The target is a BPTI/Kunitz inhibitor domain-containing protein from Cytophagia.

Target sequence: MKKRTLSSAWLTAIIISLLSCEGSCPIPPNCALEPESGVCFAAFKRFYYDKKEKKCKEFTWGGCGGVVPFETLEACRDCECRK

Starting minibinder: SEIMEKAVRLNIKVAREDPEKYLKEREKFIDENPDAMVKENALKKLEKMMERAKDEPEIYEIFKKLYEKVEAIQ

Predicted structure:
């Protein structure tokens, strides 16, 4: 059984469209937040994007209040626009 | 670090606004979260807070009470 009815042209167009969408790098709004430990005395590991180094970095969060841009390194790495 | 210095300044500001409430809330946090604390980090922060408040006896004594409480954790 030979199937010659499928056009390669429209299948190629669909693949190209999907690849074009994959090239975008949406930047989470939290990438601009500056970390703040708050007034509590815990030592939770949290993350922020350092614009100067263009890298995610760890900081210590006190457990209440403050500013926690990202709870995981993976979430923060969207700011780095990995290719 | 800059993040630590901001935390020290914020603690002093909040303690000035309502010293009794600040002390009560911080003591409650310590009692409820002993395992979430790194004792060395908390004591270092409190030492910086006490140094900055050395000319404010009420605020200094609050930070000293918290220092002694953290220091006593087993």

All structures and outcomes here are computed predictions rather than measurements, and real binding may differ.

Does pairing I3M with L66Q favour or disfavour binding? In the starting design, our first incumbent, I3 on helix 1 rests against target P35, Y48 and F59, while L66 on helix 4 touches target F41. The pair is predicted to disfavour binding strongly and is dropped. No reliable bound arrangement emerges. Either change could disturb hydrophobic packing, but their effects cannot be separated.

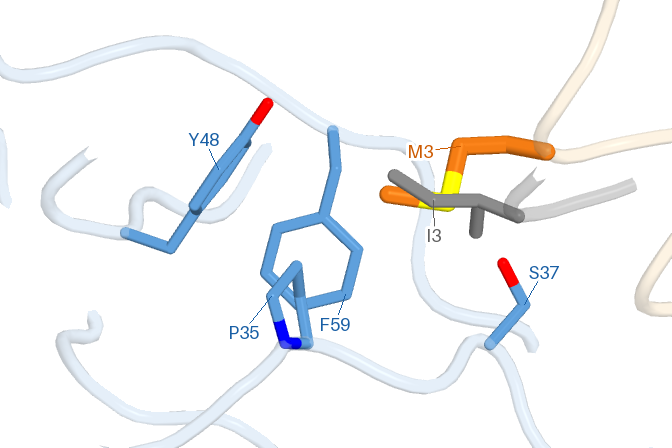
I3M beside target P35, Y48 and F59, with the old side chain gray, the new one orange and target residues blue. Only one of the repeated predictions is pictured each time, with dashes for its possible hydrogen bonds; only those that persist from model to model count as bonds in the text.

Would N41Y, at a helix 3 position with no consistent target contact, tighten or loosen the grip? The prediction is a much tighter grip, and this variant becomes the incumbent. The tyrosine lies against target A43 and T60, although binder I30 loses touch with target F41. The larger ring probably covers surface that asparagine cannot reach.

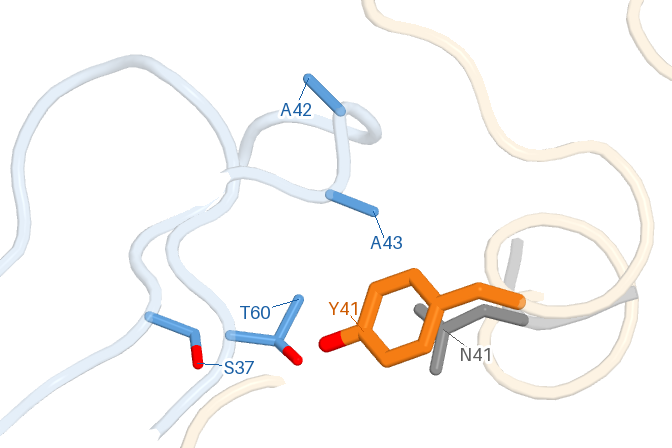
N41Y with target A42, A43 and T60.

Binder N11 touches target V39, while loop residue A36 meets target F44 and shares a backbone hydrogen bond with target A43. Is it true that N11D with A36S binds less tightly than the incumbent? True, in the prediction, so neither is kept. Both positions retain their contacts. Elsewhere, binder K45 loses a hydrogen bond to the backbone of target C40, binder R26 gains one to that of target V39, and binder I30 returns to target F41. This mixed exchange offers no clear explanation.

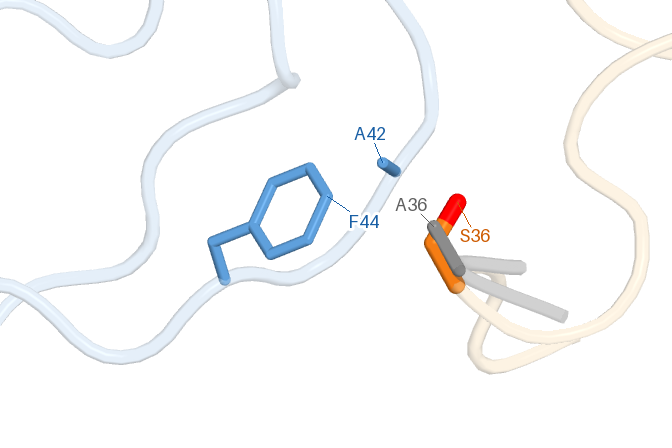
A36S with target A42 and F44.

Is V38E, replacing a loop valine that leans on target A43, worth pursuing? Not for predicted binding, which stays about the same, so valine remains. The glutamate only grazes A43, suggesting that this contact contributes little.

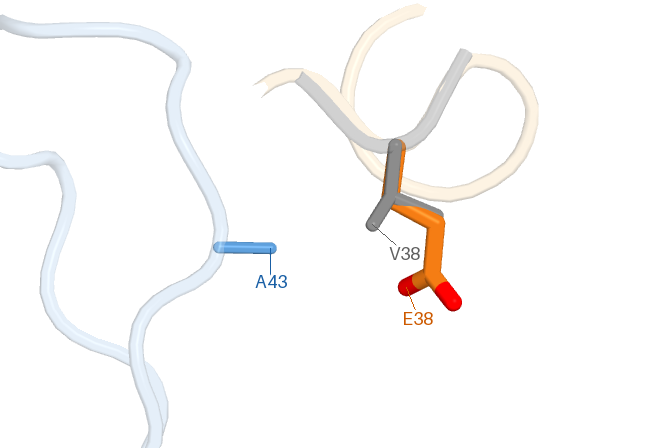
V38E beside target A43.

On helix 1, binder L10 sits against target G38 and V39. Would L10F help or hurt? It is expected to hurt badly and is discarded. The variant cannot be placed confidently on the target, perhaps because a rigid ring does not fit so close to this loop.

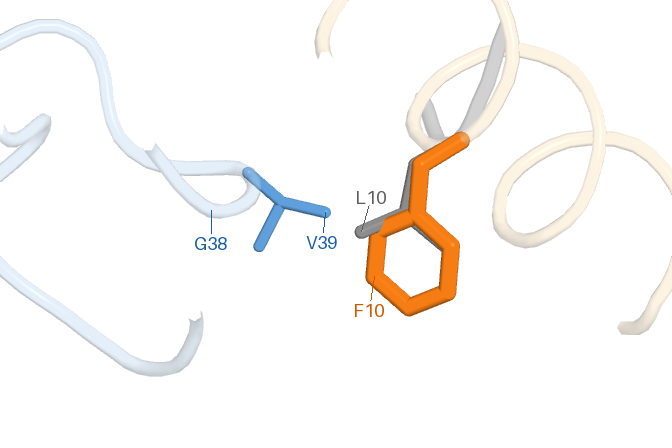
L10F with target G38 and V39.

Binder F29, on helix 2, touches target C40, F41, A42 and G63, and binder Y41 covers target A43 and T60. Does F29Y with Y41F favour binding? It heavily disfavours modelled binding, and the incumbent stands. The new tyrosine hydrogen-bonds to the backbone of target G62 but leaves target F41, which binder I30 now touches. The new phenylalanine keeps only target T60. Either lost contact might matter, and the added hydrogen bond evidently does not compensate.

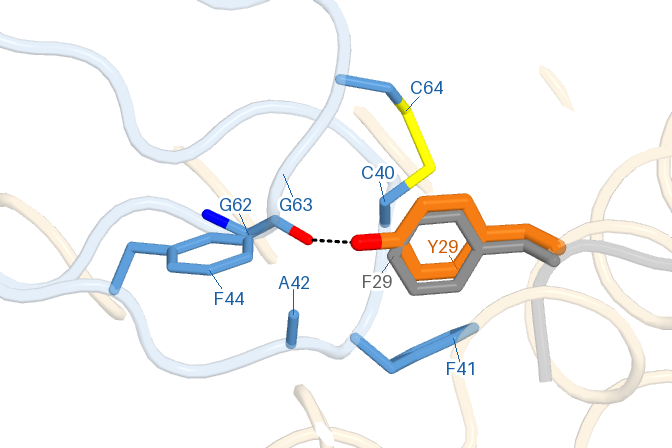
F29Y among target C40, F41, A42, G62 and G63.

Binder A7, on helix 1, just brushes target S37 and G38. Would A7L tighten or loosen the hold? It is predicted to loosen it greatly, so alanine stays. No convincing complex emerges. A light contact need not mean spare room, and leucine may crowd the target loop.

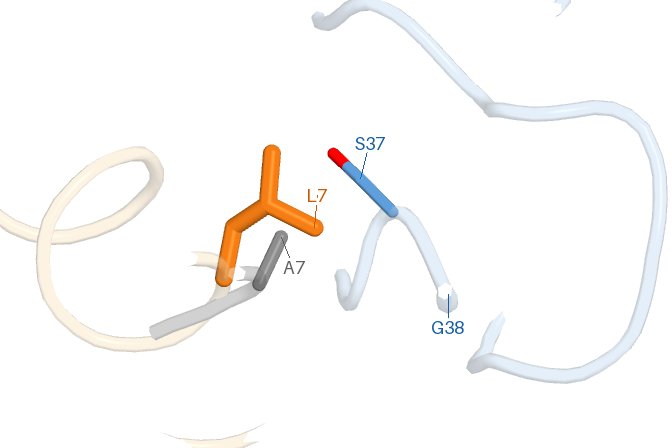
A7L beside target S37 and G38.

F29E puts an acid in place of the binder ring that meets target C40, F41, A42 and G63. True or false: does this variant bind less tightly than the incumbent? False; it is predicted to bind more tightly and takes over. Glutamate still lies against target C40 and F41 and adds a hydrogen bond to the latter's backbone. Binder N11 also bonds to the backbone of target V39, while binder R26 leaves that valine. Satisfying a backbone polar group plausibly outweighs the lost ring contacts.

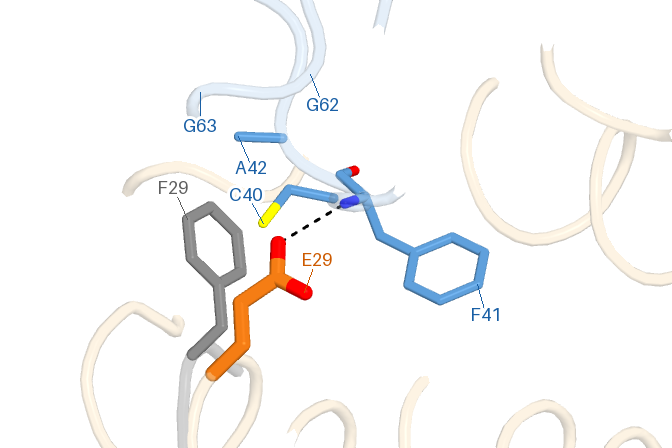
F29E among target C40, F41, A42 and G63.

With E29 in place, binder V38 still touches target A43. Is V38E worth pursuing in this setting? Computed binding is essentially unchanged, so it is not adopted. The glutamate keeps the contact. Binder E29 gains a hydrogen bond to the backbone of target A42 and binder Y41 slips off target A43, shifts that may cancel.

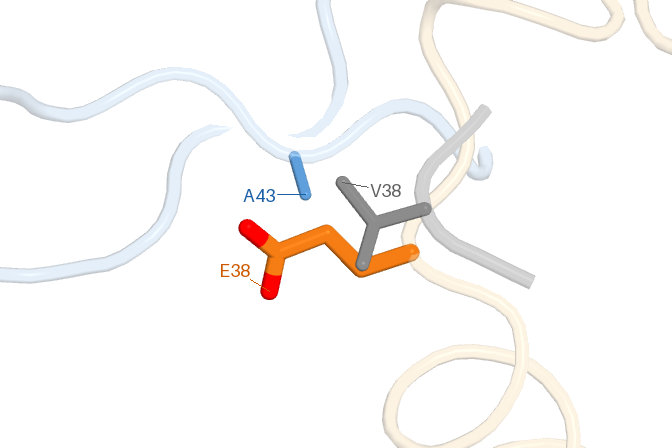
V38E next to target A43.

Binder I3 meets target P35, Y48 and F59, and binder N11 both touches target V39 and bonds to its backbone. Would I3V with N11W help or hurt? The pair hurts the predicted interaction severely and is rejected. There is no trustworthy complex to inspect. Valine may underfill its site, tryptophan may be too bulky for its own, or both.

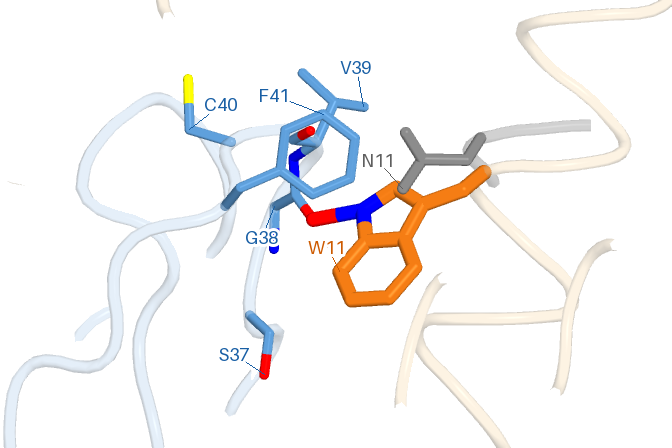
N11W with target G38, V39 and C40.

Binder K6, on helix 1, has no stable target partner, while binder A36 has its backbone hydrogen bond to target A43. Does K6R with A36L favour or disfavour binding? It favours predicted binding, and both changes enter the incumbent. Arginine lies along target E36, forms a salt bridge with it and hydrogen-bonds to the backbone of target P35. Leucine trades the backbone bond for contact with target F44, and binder N11 loses its bond to target V39. Charge pairing and hydrophobic burial could each contribute.

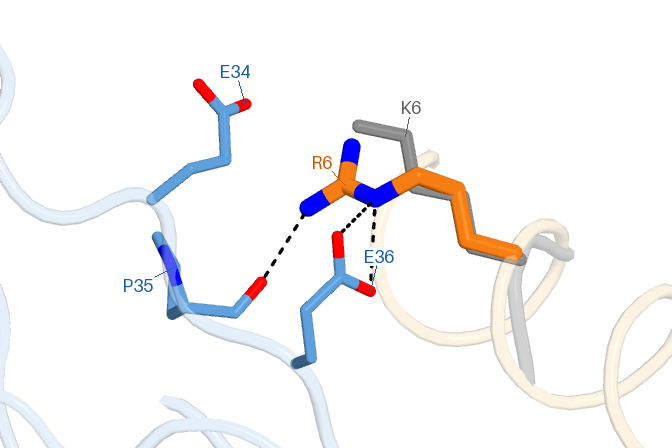
K6R with target E34, P35 and E36.

Would R6F, replacing the arginine that engages target P35 and E36, tighten or loosen the grip? The modelled grip loosens, and arginine stays. Phenylalanine still touches E36 but can form neither the salt bridge nor the hydrogen bond, suggesting that this acidic stretch rewards polar chemistry over bulk.

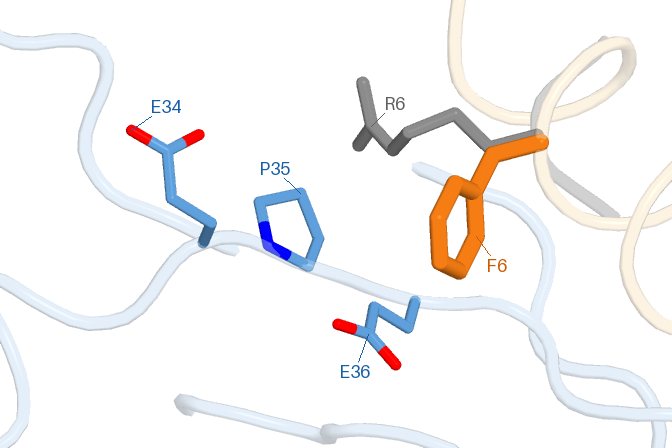
R6F with target E34, P35 and E36.

Binder R26 and E29 both touch target F41, with the glutamate also bonding to its backbone and meeting target C40. Is it true that R26P with E29Y binds less tightly than the incumbent? True, by a wide predicted margin, so both are dropped. Proline keeps its contact, but tyrosine reaches only target C40 and G63. Binder I3 and R6 lose packing against target P35 and E36 respectively, while binder Y22 finds target V39. A proline distorting helix 2 and the missing hydrogen bond are both plausible causes.

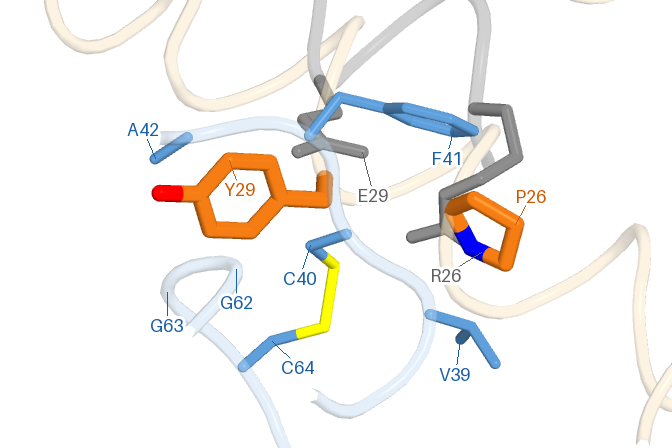
R26P and E29Y around target V39, C40, F41 and G63.

Binder R6 engages target P35 and E36, and binder L46, on helix 3, rests on target F41. Is R6E with L46Y worth pursuing? No, its expected binding is far worse, and the incumbent holds. The variant finds no dependable docking position. Glutamate could be repelled by target E36, and tyrosine could crowd the space around target F41.

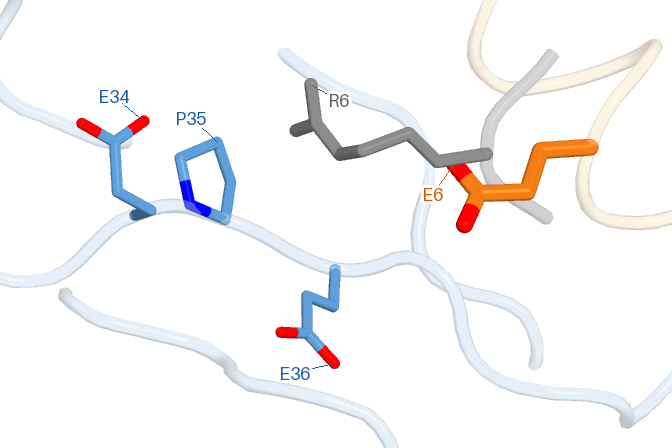
R6E with target E34, P35 and E36.

Would V38I with L46K, at positions touching target A43 and F41 respectively, help or hurt? Neither, really: predicted binding is similar, and the pair is not kept. Isoleucine holds on to A43, but the new lysine has no lasting target contact, and binder K45 also leaves target F41. New contacts may compensate: binder Y22 meets target V39, binder L36 meets target A42, and binder E29 bonds to that alanine's backbone.

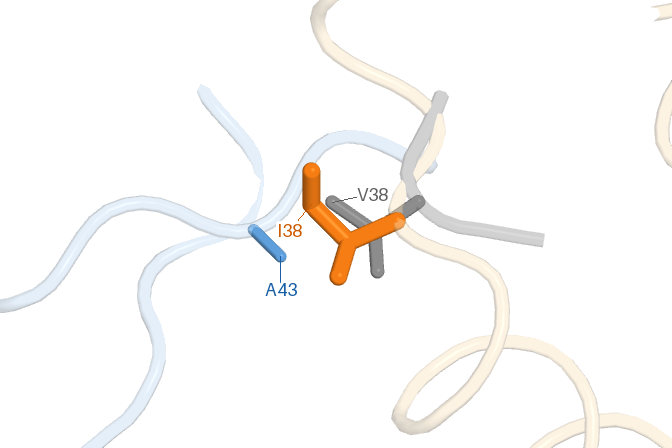
V38I beside target A43.

Does I3F, at the position facing target P35, Y48 and F59, favour or disfavour binding? It is computed to disfavour binding, so isoleucine remains. The ring touches the same residues, but binder R6 loses its packing against target E36, even as binder N11 regains its bond to target V39. The extra bulk may nudge helix 1.

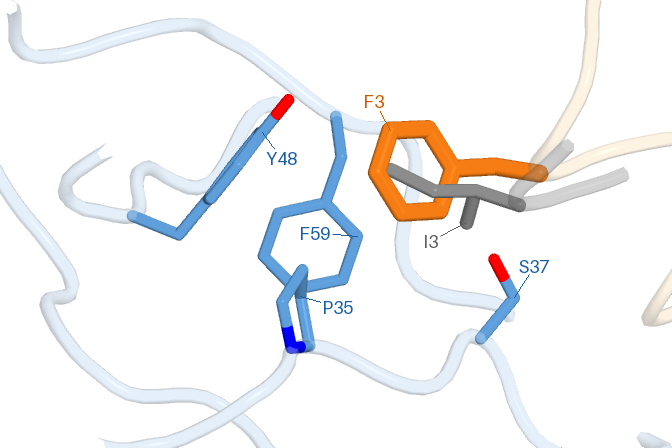
I3F among target P35, Y48 and F59.

Binder E29 touches target C40 and F41 and bonds to the latter's backbone. Would the reversion E29F tighten or loosen the hold? It loosens the predicted hold, and glutamate stays. The ring adds target A42 and G63 but forfeits the hydrogen bond, while binder R6 and V14 lose packing against target E36 and V39 respectively. Again, the polar interaction seems worth more than broader coverage.

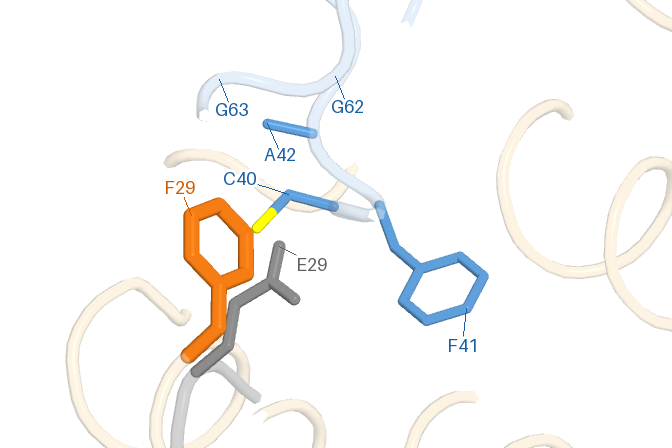
E29F among target C40, F41, A42 and G63.

I3L swaps the isoleucine against target P35, Y48 and F59 for its isomer. Is it true that this variant binds less tightly than the incumbent? True, as modelled, so it is set aside. Leucine reaches target P35 and F59 but misses Y48, suggesting that branching matters even at equal size.

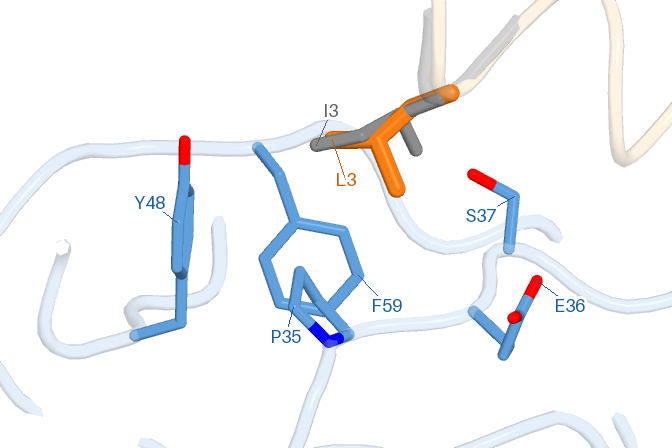
I3L among target P35, Y48 and F59.

Binder Y41 covers target A43 and T60, while binder K45 lies against target F41 and bonds to the backbone of target C40. Is Y41L with K45I worth pursuing? No, it is predicted to bind far worse and is not retained. No credible bound structure emerges. Leucine lacks the ring's reach and isoleucine cannot make lysine's hydrogen bond, so either could be responsible.

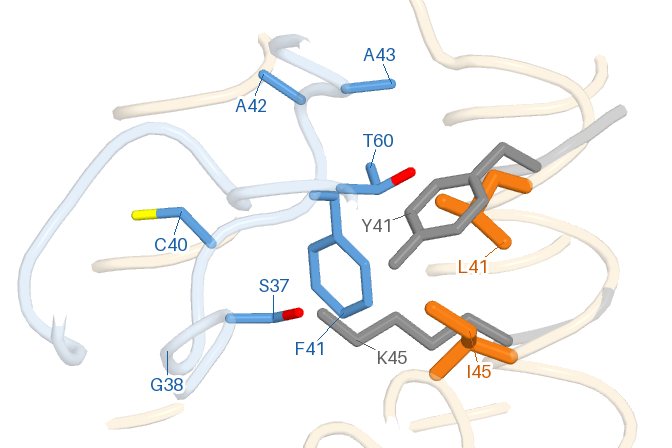
Y41L and K45I, laid onto the earlier design's pose, with target C40, F41, A43 and T60.

The best design overall carries K6R, F29E, A36L and N41Y. It is predicted to bind far better than the start, with a confidently modelled interface.

Final sequence: SEIMERAVRLNIKVAREDPEKYLKEREKEIDENPDLMVKEYALKKLEKMMERAKDEPEIYEIFKKLYEKVEAIQ

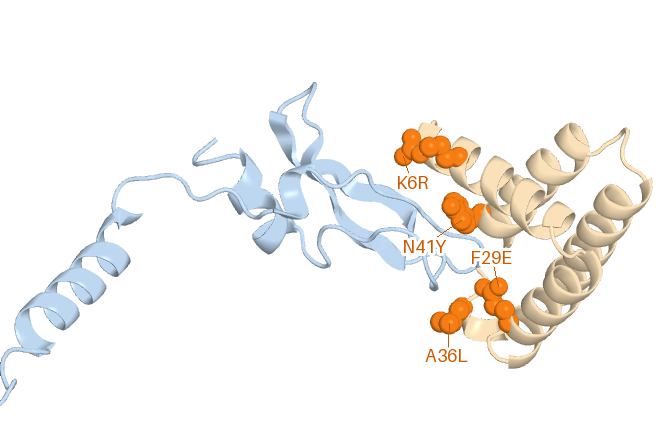
The final complex, with the target pale blue, the binder pale orange and side chains that differ from the start as orange spheres.

The predictions favour a binder that surrounds target F41 while offering polar partners to the nearby backbone. Binder R26, M37, L46, M49 and L66 gather around that residue, as do E29 and K45, which also hydrogen-bond to the backbone of target F41 and C40 respectively. The clearest preferences are glutamate over phenylalanine at binder position 29 and tyrosine over asparagine at binder position 41, where the ring reaches target A43 and T60.

Along helix 1, they favour isoleucine at position 3 for target P35, Y48 and F59, arginine at 6 for target E36, a small alanine at 7, and leucine at 10 against target G38 and V39. Leucine at binder position 36 appears to suit target F44, though its contribution is never isolated. Binder position 38 is tolerant, and 46 accepts lysine, at least alongside V38I.

The changes to avoid are added bulk at binder positions 7 and 10, a reshaped side chain at 3, and aromatic replacements for the polar residues at 6 and 29. Proline in helix 2, an acid facing target E36 and the loss of binder K45 also look risky, though each appears only alongside another change.